Tuning a helical minibinder against a Bacilli ribbon-helix-helix protein

The surface this binder covered was mostly one long helical stretch, acidic at one end and rich in leucine and methionine at the other, with a polar patch in between. It belongs to a ribbon-helix-helix domain-containing protein from Bacilli. The binder had 63 residues, arranged as two helices joined by a loop.

Target sequence: MKKRINVYIPEALHNDIKDYLVDNQEFKTISEMVSVLLRRYIDNEEVLEESKIAQIEKDLKATNRHSRILMQQMTTLLKKQDAVPTDLYKDSYFYKKAVEIIDDDFKNKKMNHKPVEDRKENKQTTDDIFKNIYG

Starting binder: SKEIIKMIKDFFKKQDEALKKLKEMLKKASPKNKAKLQAIIERNQRLIEQQDILYDLVKKKLQ

Here is the predicted structure of the unmutated complex.
């Protein structure tokens, strides 16, 4: 199914298009040229967007991996008697408690559709976490 | 321990900058990529929030 569009272009561009069609034989009509080139532009923008997303995700994965390694080192340094060397930070009580707090907050945000700009507003305080852990 | 804390803060800054870029891309994303961007943003926000809580606990214990 074809749809008609009407556009105004500068006279110089129109003349250049006509010269291009004569010189290059790639397209037989202006309609064909416009259709193919607009399709290529749209597809190329999506490919560029996908490439940017992939690069940012790769950088985030590397940064998350480094942060996880540092958090493991800090968990090991947090000396409470009986810290077993085989405990991963993800298995620690501190990490599991933090996950519970975030999961509860995330459920509230999904129900309310609240903007994510204010990271502090829904954060449980450090003192609240310590009371649950130690006391 | 000051060097490790500085490294963690540098990683947090990089995470925040990347997340900000993804949020800006979401505003003008193609329909094909919107769902993927939202999933990436949500997963990394959750990781960052967990890291913030653990960082505050670690910082408080180290004084």
């Amino acid at each position: 199914m074809k749809k008609r569009i009407n556009v105004y272009i500068p006279e110089a561009l129109h003349n250049d298009i006509k010269d291009y069609l004569v010189d290059n034989q790639e397209f037989k009509t202006i309609s064909e040229m416009v259709s193919v080139l607009l399709r290529r532009y749209i597809d190329n923008e999506e490919v560029l967007e996908e490439s940017k997303i992939a690069q940012i995700e790769k950088d985030l994965k590397a940064t998350n991996r480094h942060s996880r390694i540092l958090m493991q080192q800090m968990t090991t340094l947090l000396k409470k008697q009986d810290a077993v060397p085989t405990d991963l930070y993800k298995d620690s009580y501190f990490y599991k408690k933090a996950v519970e707090i975030i999961d509860d907050d995330f459920k509230n945000k999904k129900m309310n559709h609240k903007p994510v700009e204010d990271r502090k507003e829904n954060k449980q305080t450090t003192d609240d976490i310590f009371k649950n852990i130690y006391g | 321990s000051k060097e490790i804390i500085k490294m963690i803060k540098d990683f947090f800054k990089k995470q925040d900058e990347a997340l900000k870029k993804l949020k800006e891309m979401l505003k003008k994303a193609s329909p094909k990529n919107k769902a993927k961007l939202q999933a990436i943003i949500e997963r990394n926000q959750r990781l960052i929030e967990q890291q913030d809580i653990l960082y505050d606990l670690v910082k408080k214990k180290l004084q």

All structures and binding effects here were computed, and would need experiments to confirm them. Each step began from the best design so far, and its substitutions were kept only where I say so.

The short version for step 1, A29L, N33D, R43G and I48Q: far worse predicted binding. In helix 2, binder N33 had hydrogen-bonded to target E49, and binder R43 had formed a salt bridge with target E57. The variant could not be placed reliably. Adding a carboxylate and removing a positive charge beside an acidic surface were both plausible causes.

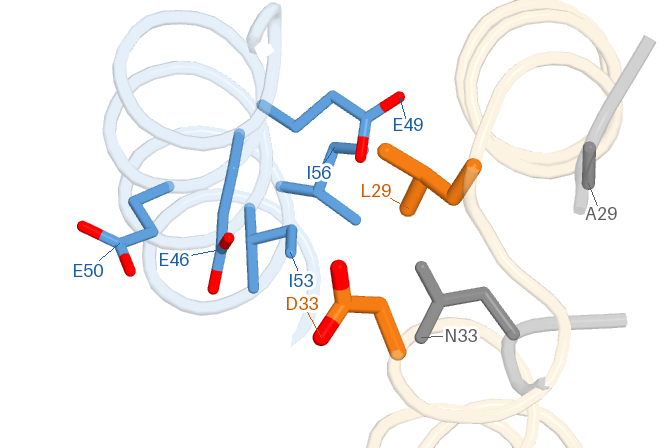
N33D and A29L near target E49, E50 and I53, with old side chains gray, new ones orange and target residues blue. Dashes in these pictures mark polar contacts in a single prediction; the text counts only contacts that most of the models share.

For binding to the target, Q45V with L57F in step 2 was predicted to be neutral. Binder position 45 made no lasting contact either way. Binder L57 had rested against target F94, whereas the phenylalanine only grazed target Y134, so the larger ring apparently added little.

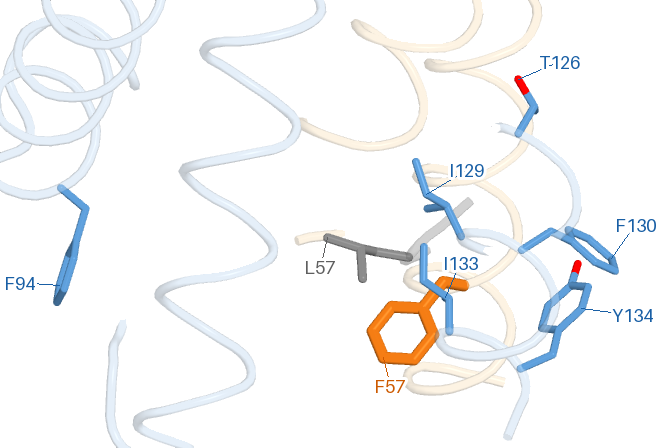
L57F with target F94, F130 and Y134.

What K21Y, M25Q, K32N and R46F did in step 3, basically, was sharply reduce predicted binding. Binder M25 had lain against target K52 and I53, and binder K32 had paired with target E50, while the other two sites were marginal. Losing the methionine's hydrophobic packing may have hurt, but no dependable complex emerged to show it.

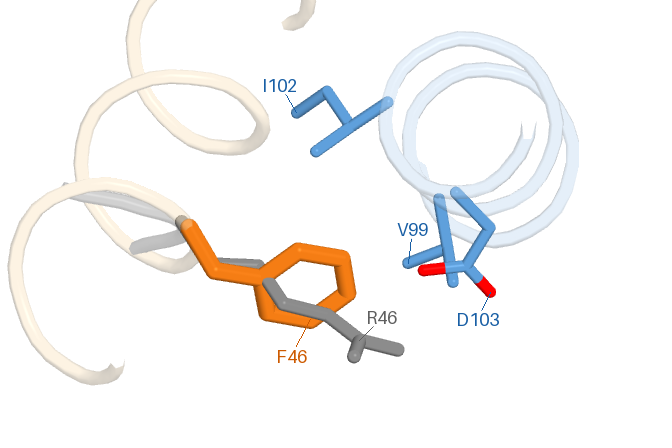
R46F near target V99, I102 and D103, with the variant overlaid on the earlier pose.

Against the best design so far, M7L with N33D in step 4 was predicted to lose heavily on binding. Binder M7, in helix 1, had contacted target L70, and the variant had no convincing placement. Since methionine to leucine is conservative, suspicion fell on the aspartate facing target E49.

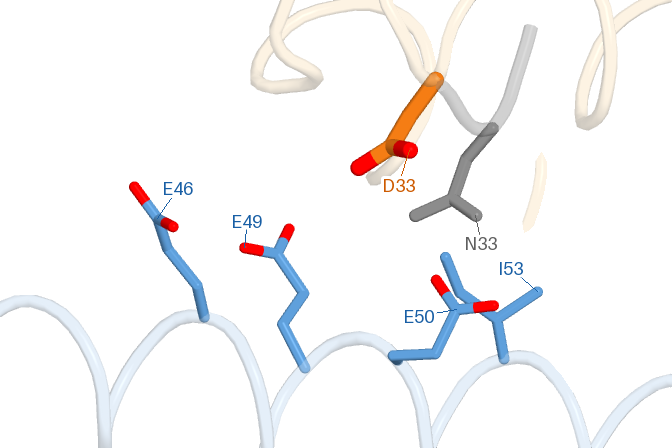
N33D with target E46, E49, E50 and I53.

The short version for step 5, N33D with I53A: binding was predicted to be much weaker, again without a trustworthy bound structure. Alanine removed most of a side chain that had packed against target A98, I101 and I102. Still, N33D recurred across the large losses in steps 1, 4 and 5, suggesting charge repulsion, although it was not tested alone.

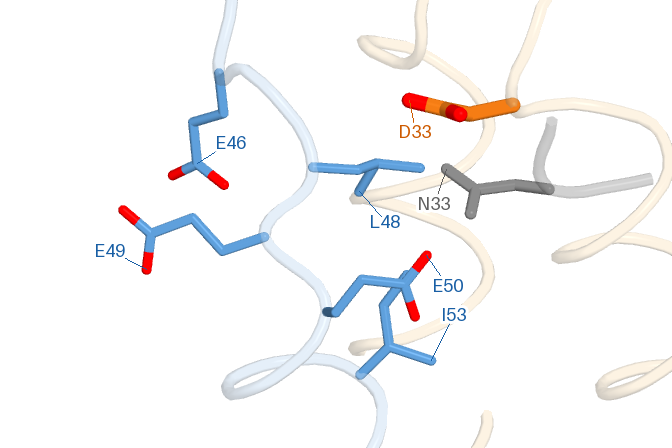
N33D with target L48, E49, E50 and I53.

For binding, step 6's E49Q, Q50E, L57M and K61A were computed to be neutral. Binder Q49 removed a negative charge near target D105, binder E50 hydrogen-bonded to target Y95, and binder M57 reached target L78 as well as F94. The alanine gave up most of the lysine's contact with target L78, so gains and losses may have cancelled.

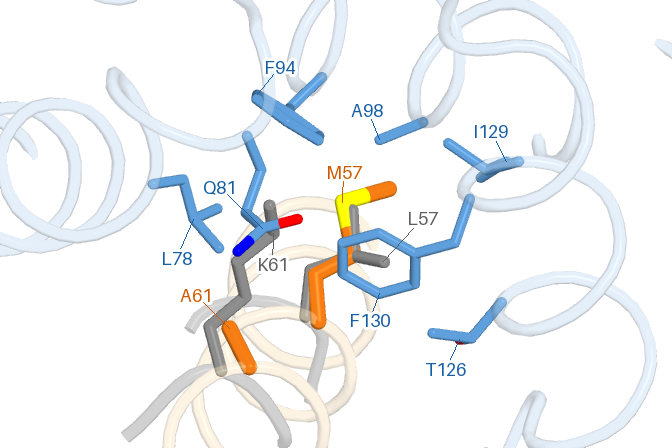
L57M and K61A with target L78, Q81 and F94.

What Q15T, K23Q, E42H and Q45H did in step 7 was leave predicted binding about where it was. Of these sites, only binder Q15 had steadily engaged the target, packing against T63 and hydrogen-bonding to N64. The shorter threonine lost that bond. The binder shifted and picked up target E46 near its loop, perhaps compensating.

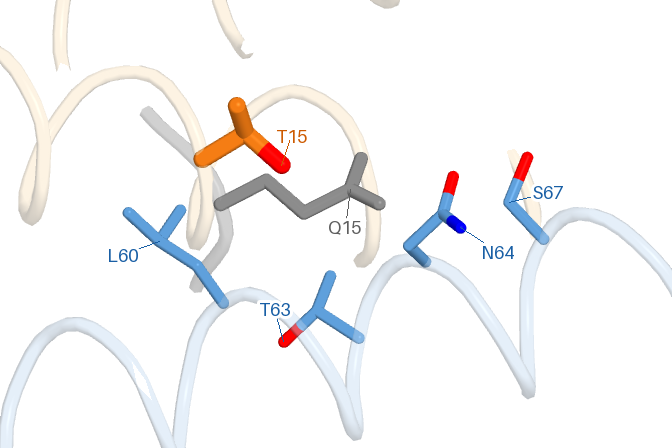
Q15T with target L60, T63, N64 and S67.

Against the best design so far, F12K with L57M in step 8 won on computed binding, and both were kept. Binder F12 had only brushed target S67, and the lysine made no stable contact. Binder position 57 moved from target F94 to target K123 as the pose shifted. These contacts did not clearly explain the gain, and L57M had also been part of neutral step 6.

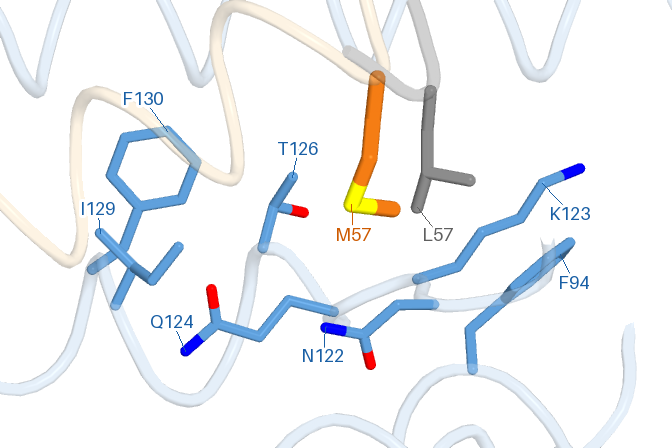
L57M with target F94, K123 and T126.

The short version for step 9, A18Q with Q51F: better predicted binding, so both carried forward. Binder Q18 retained the alanine's contact with target L60 and added packing and a hydrogen bond to target T63. In helix 2, binder F51 traded a hydrogen bond to target S67 for packing across S67, L70, M71 and M74. An aromatic ring plausibly suited that largely nonpolar patch, though either substitution could have driven the gain.

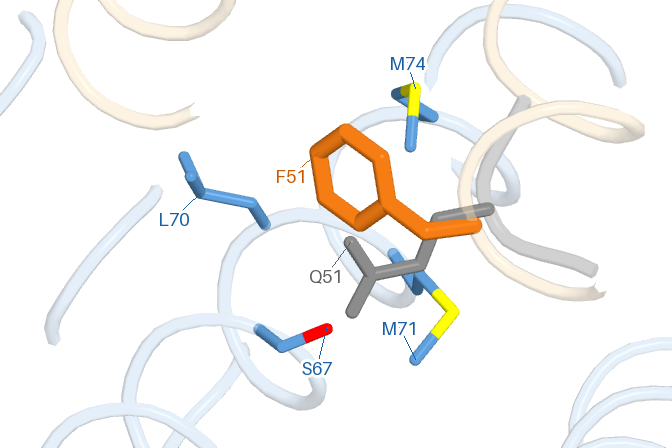
Q51F with target S67, L70, M71 and M74, the old binder overlaid on the new pose.

For binding to the target, M7E, F11T, K14V and N44Q in step 10 were predicted to be beneficial, and all were kept. Glancing contacts became firmer packing for binder E7 on target L70 and binder V14 on target T63. Binder Q44, a carbon longer than asparagine, lay against target L60 and hydrogen-bonded to N64. The smaller binder T11 held target S67 and L70 but released T63 and H66. Together they may have let the helices seat better.

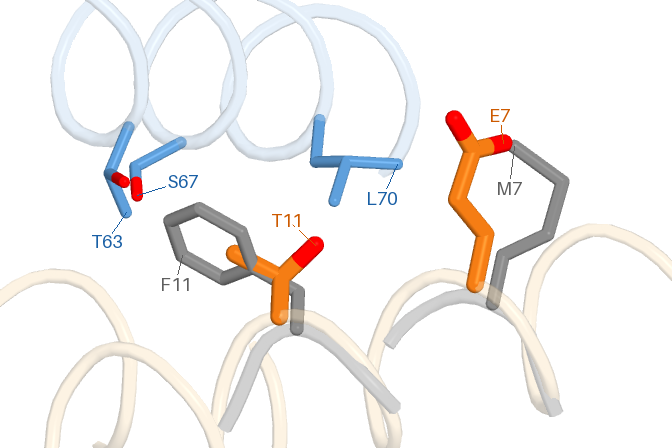
F11T and M7E with target T63, S67 and L70, the old binder overlaid on the new pose.

What E7W and R43E did in step 11, basically, was leave modelled binding as it was. The tryptophan leaned on target L70 just as the glutamate had. Binder position 43 no longer had a persistent partner, which probably made the charge reversal tolerable.

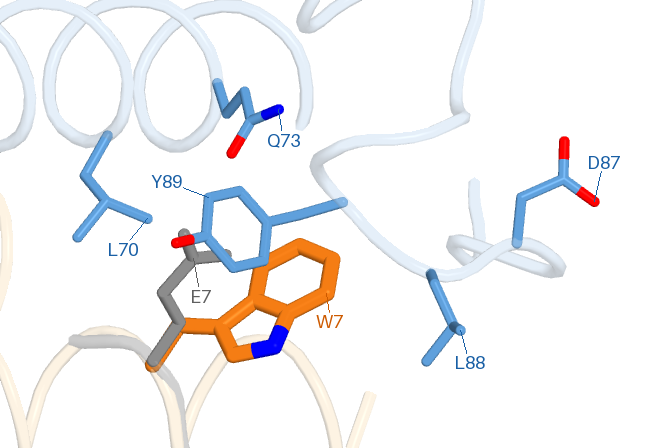
E7W with target L70 and Q73, the old binder overlaid on the new pose.

Against the best design so far, L22W with Q50W in step 12 was expected to lose on binding. Binder W22 kept the leucine's partners, target I56 and L60, and position 50 remained peripheral. But the pose moved, and binder V14, Q18 and K21 all lost packing, suggesting that the added bulk displaced helix 1.

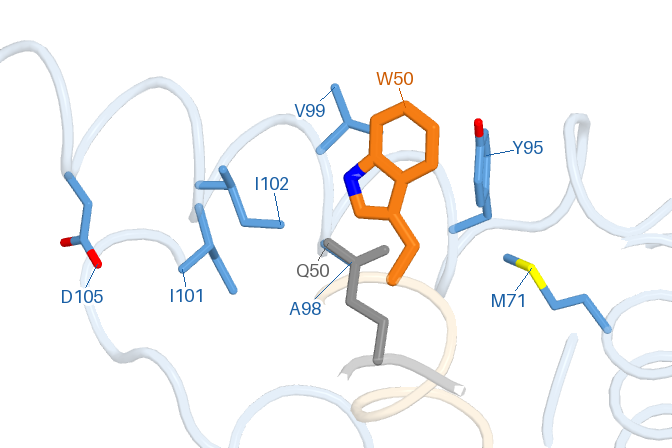
Q50W with target M71, I101, I102 and D105.

The short version for step 13, L22V with K32N: no predicted change in binding. The valine still reached target I56 but not L60, and the asparagine dropped the salt bridge to target E50. Neither lost interaction seemed essential here.

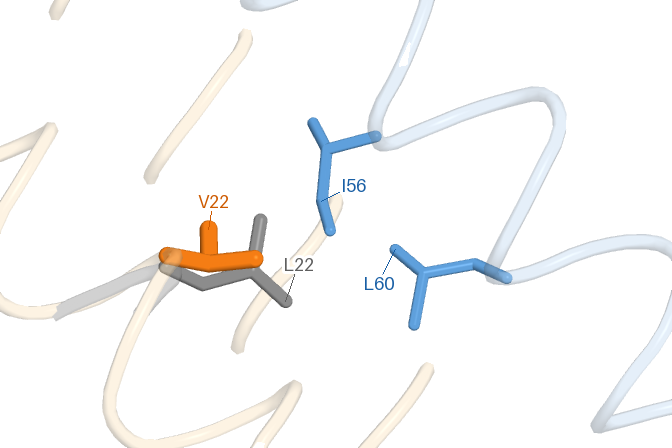
L22V with target I56 and L60, the old binder overlaid on the new pose.

For predicted binding, V14L with K21T in step 14 was neutral. Leucine took over the valine's packing against target T63, while threonine only skimmed target I56, where the lysine had rested. Both helix 1 sites appeared to allow some variation in size.

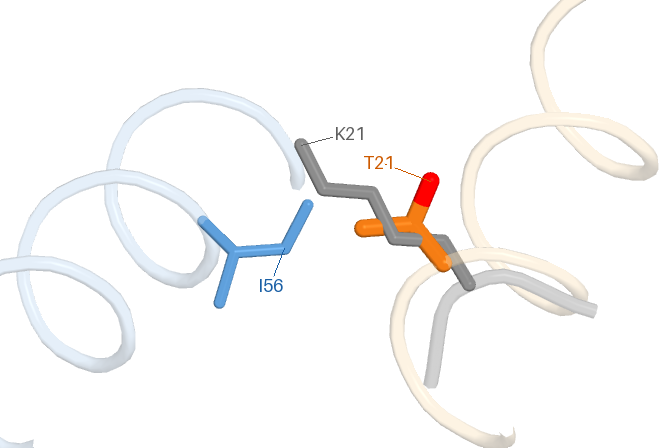
K21T with target I56.

What I8E, Q15T, Q18L and E42D did in step 15 was reduce expected binding. Binder I8 had packed against target L70 and M74, a poor setting for a charge, and the glutamate hardly reached L70. Binder L18 lost the hydrogen bond to target T63, while binder T15 bonded there instead of to S67. Binder position 42 stayed off the interface. Binder T11 and V14 lost packing too, pointing to a disturbed helix 1 without a single clear culprit.

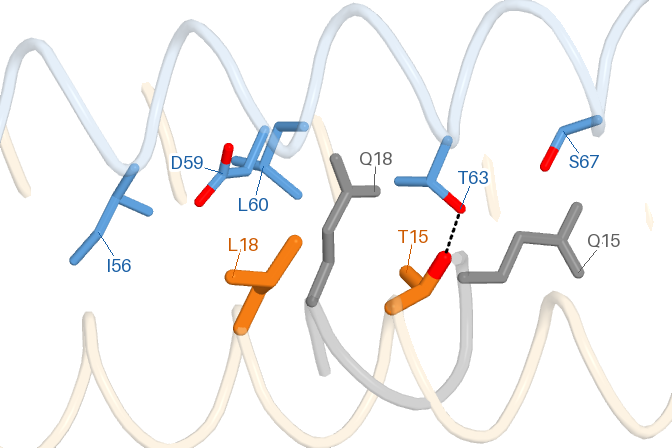
Q18L and Q15T with target D59, L60, T63 and S67.

Against the best design so far, I40E with Q44H in step 16 roughly tied on modelled binding. The glutamate put a like charge beside target E57, where isoleucine had packed, and the histidine kept target L60 but lost the bond to N64. New contacts farther along binder helix 2 may have offset those costs.

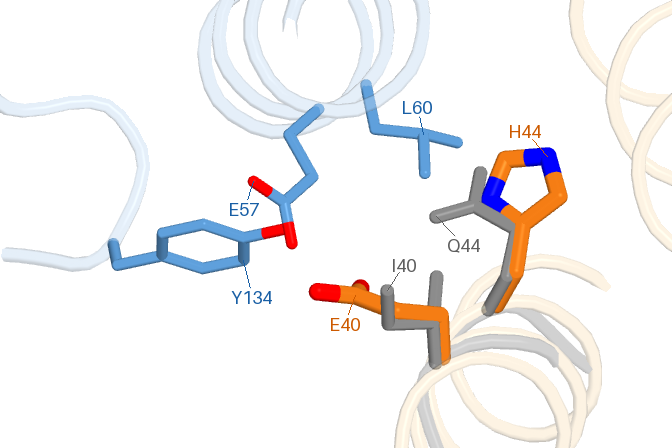
I40E and Q44H with target E57 and L60, the old binder overlaid on the new pose.

The short version for step 17, K28R with I40Q: no expected change in binding. Either basic residue at binder position 28 only grazed target E49. Binder Q40 replaced packing against target E57 with a hydrogen bond, apparently an even trade.

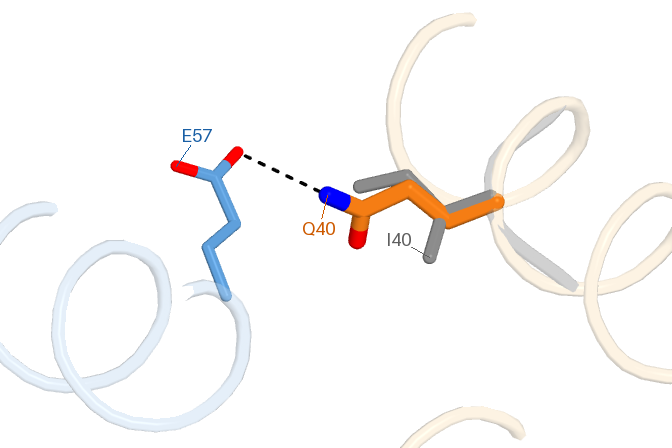
I40Q with target E57, the old binder overlaid on the new pose.

The best design overall came from step 10 and carried M7E, F11T, F12K, K14V, A18Q, N44Q, Q51F and L57M. It was predicted to bind far better than the start, with moderate confidence in the modelled interface.

Final binder: SKEIIKEIKDTKKVQDEQLKKLKEMLKKASPKNKAKLQAIIERQQRLIEQFDILYDMVKKKLQ

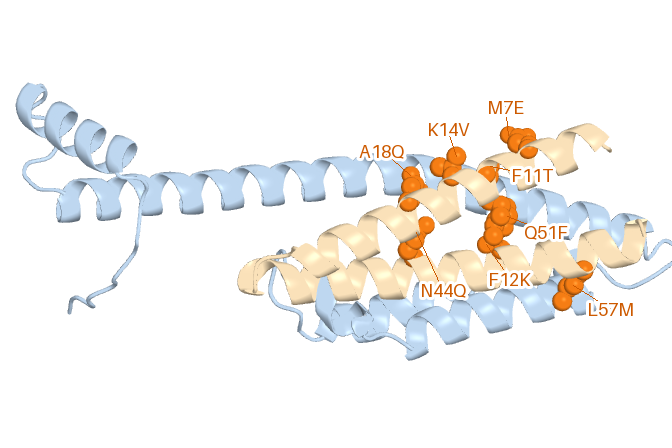
The whole final complex, with the target pale blue, the binder pale orange and side chains that differ from the start as orange spheres.

Taken together, the predictions favored matching each zone of the target's surface. At the nonpolar end, that meant hydrophobic binder residues I8, F51, L54, M57 and V58 over target L70, M71, M74 and L78. In the middle, it meant glutamines at binder positions 15, 18 and 44, bonding to target S67, T63 and N64 respectively, alongside a small residue at 11 and an aliphatic one at 14. These gains came in groups, so individual credit remained uncertain. At the acidic end, binder S30 and N33 supplied uncharged hydrogen-bond partners for target E49, while binder L22, M25 and L37 covered target I53 and I56.

The predictions tolerated variety at binder positions 7, 40 and 45. They disfavored combinations that put an acid at binder position 33 or 8, made position 25 polar, or placed tryptophans at 22 and 50.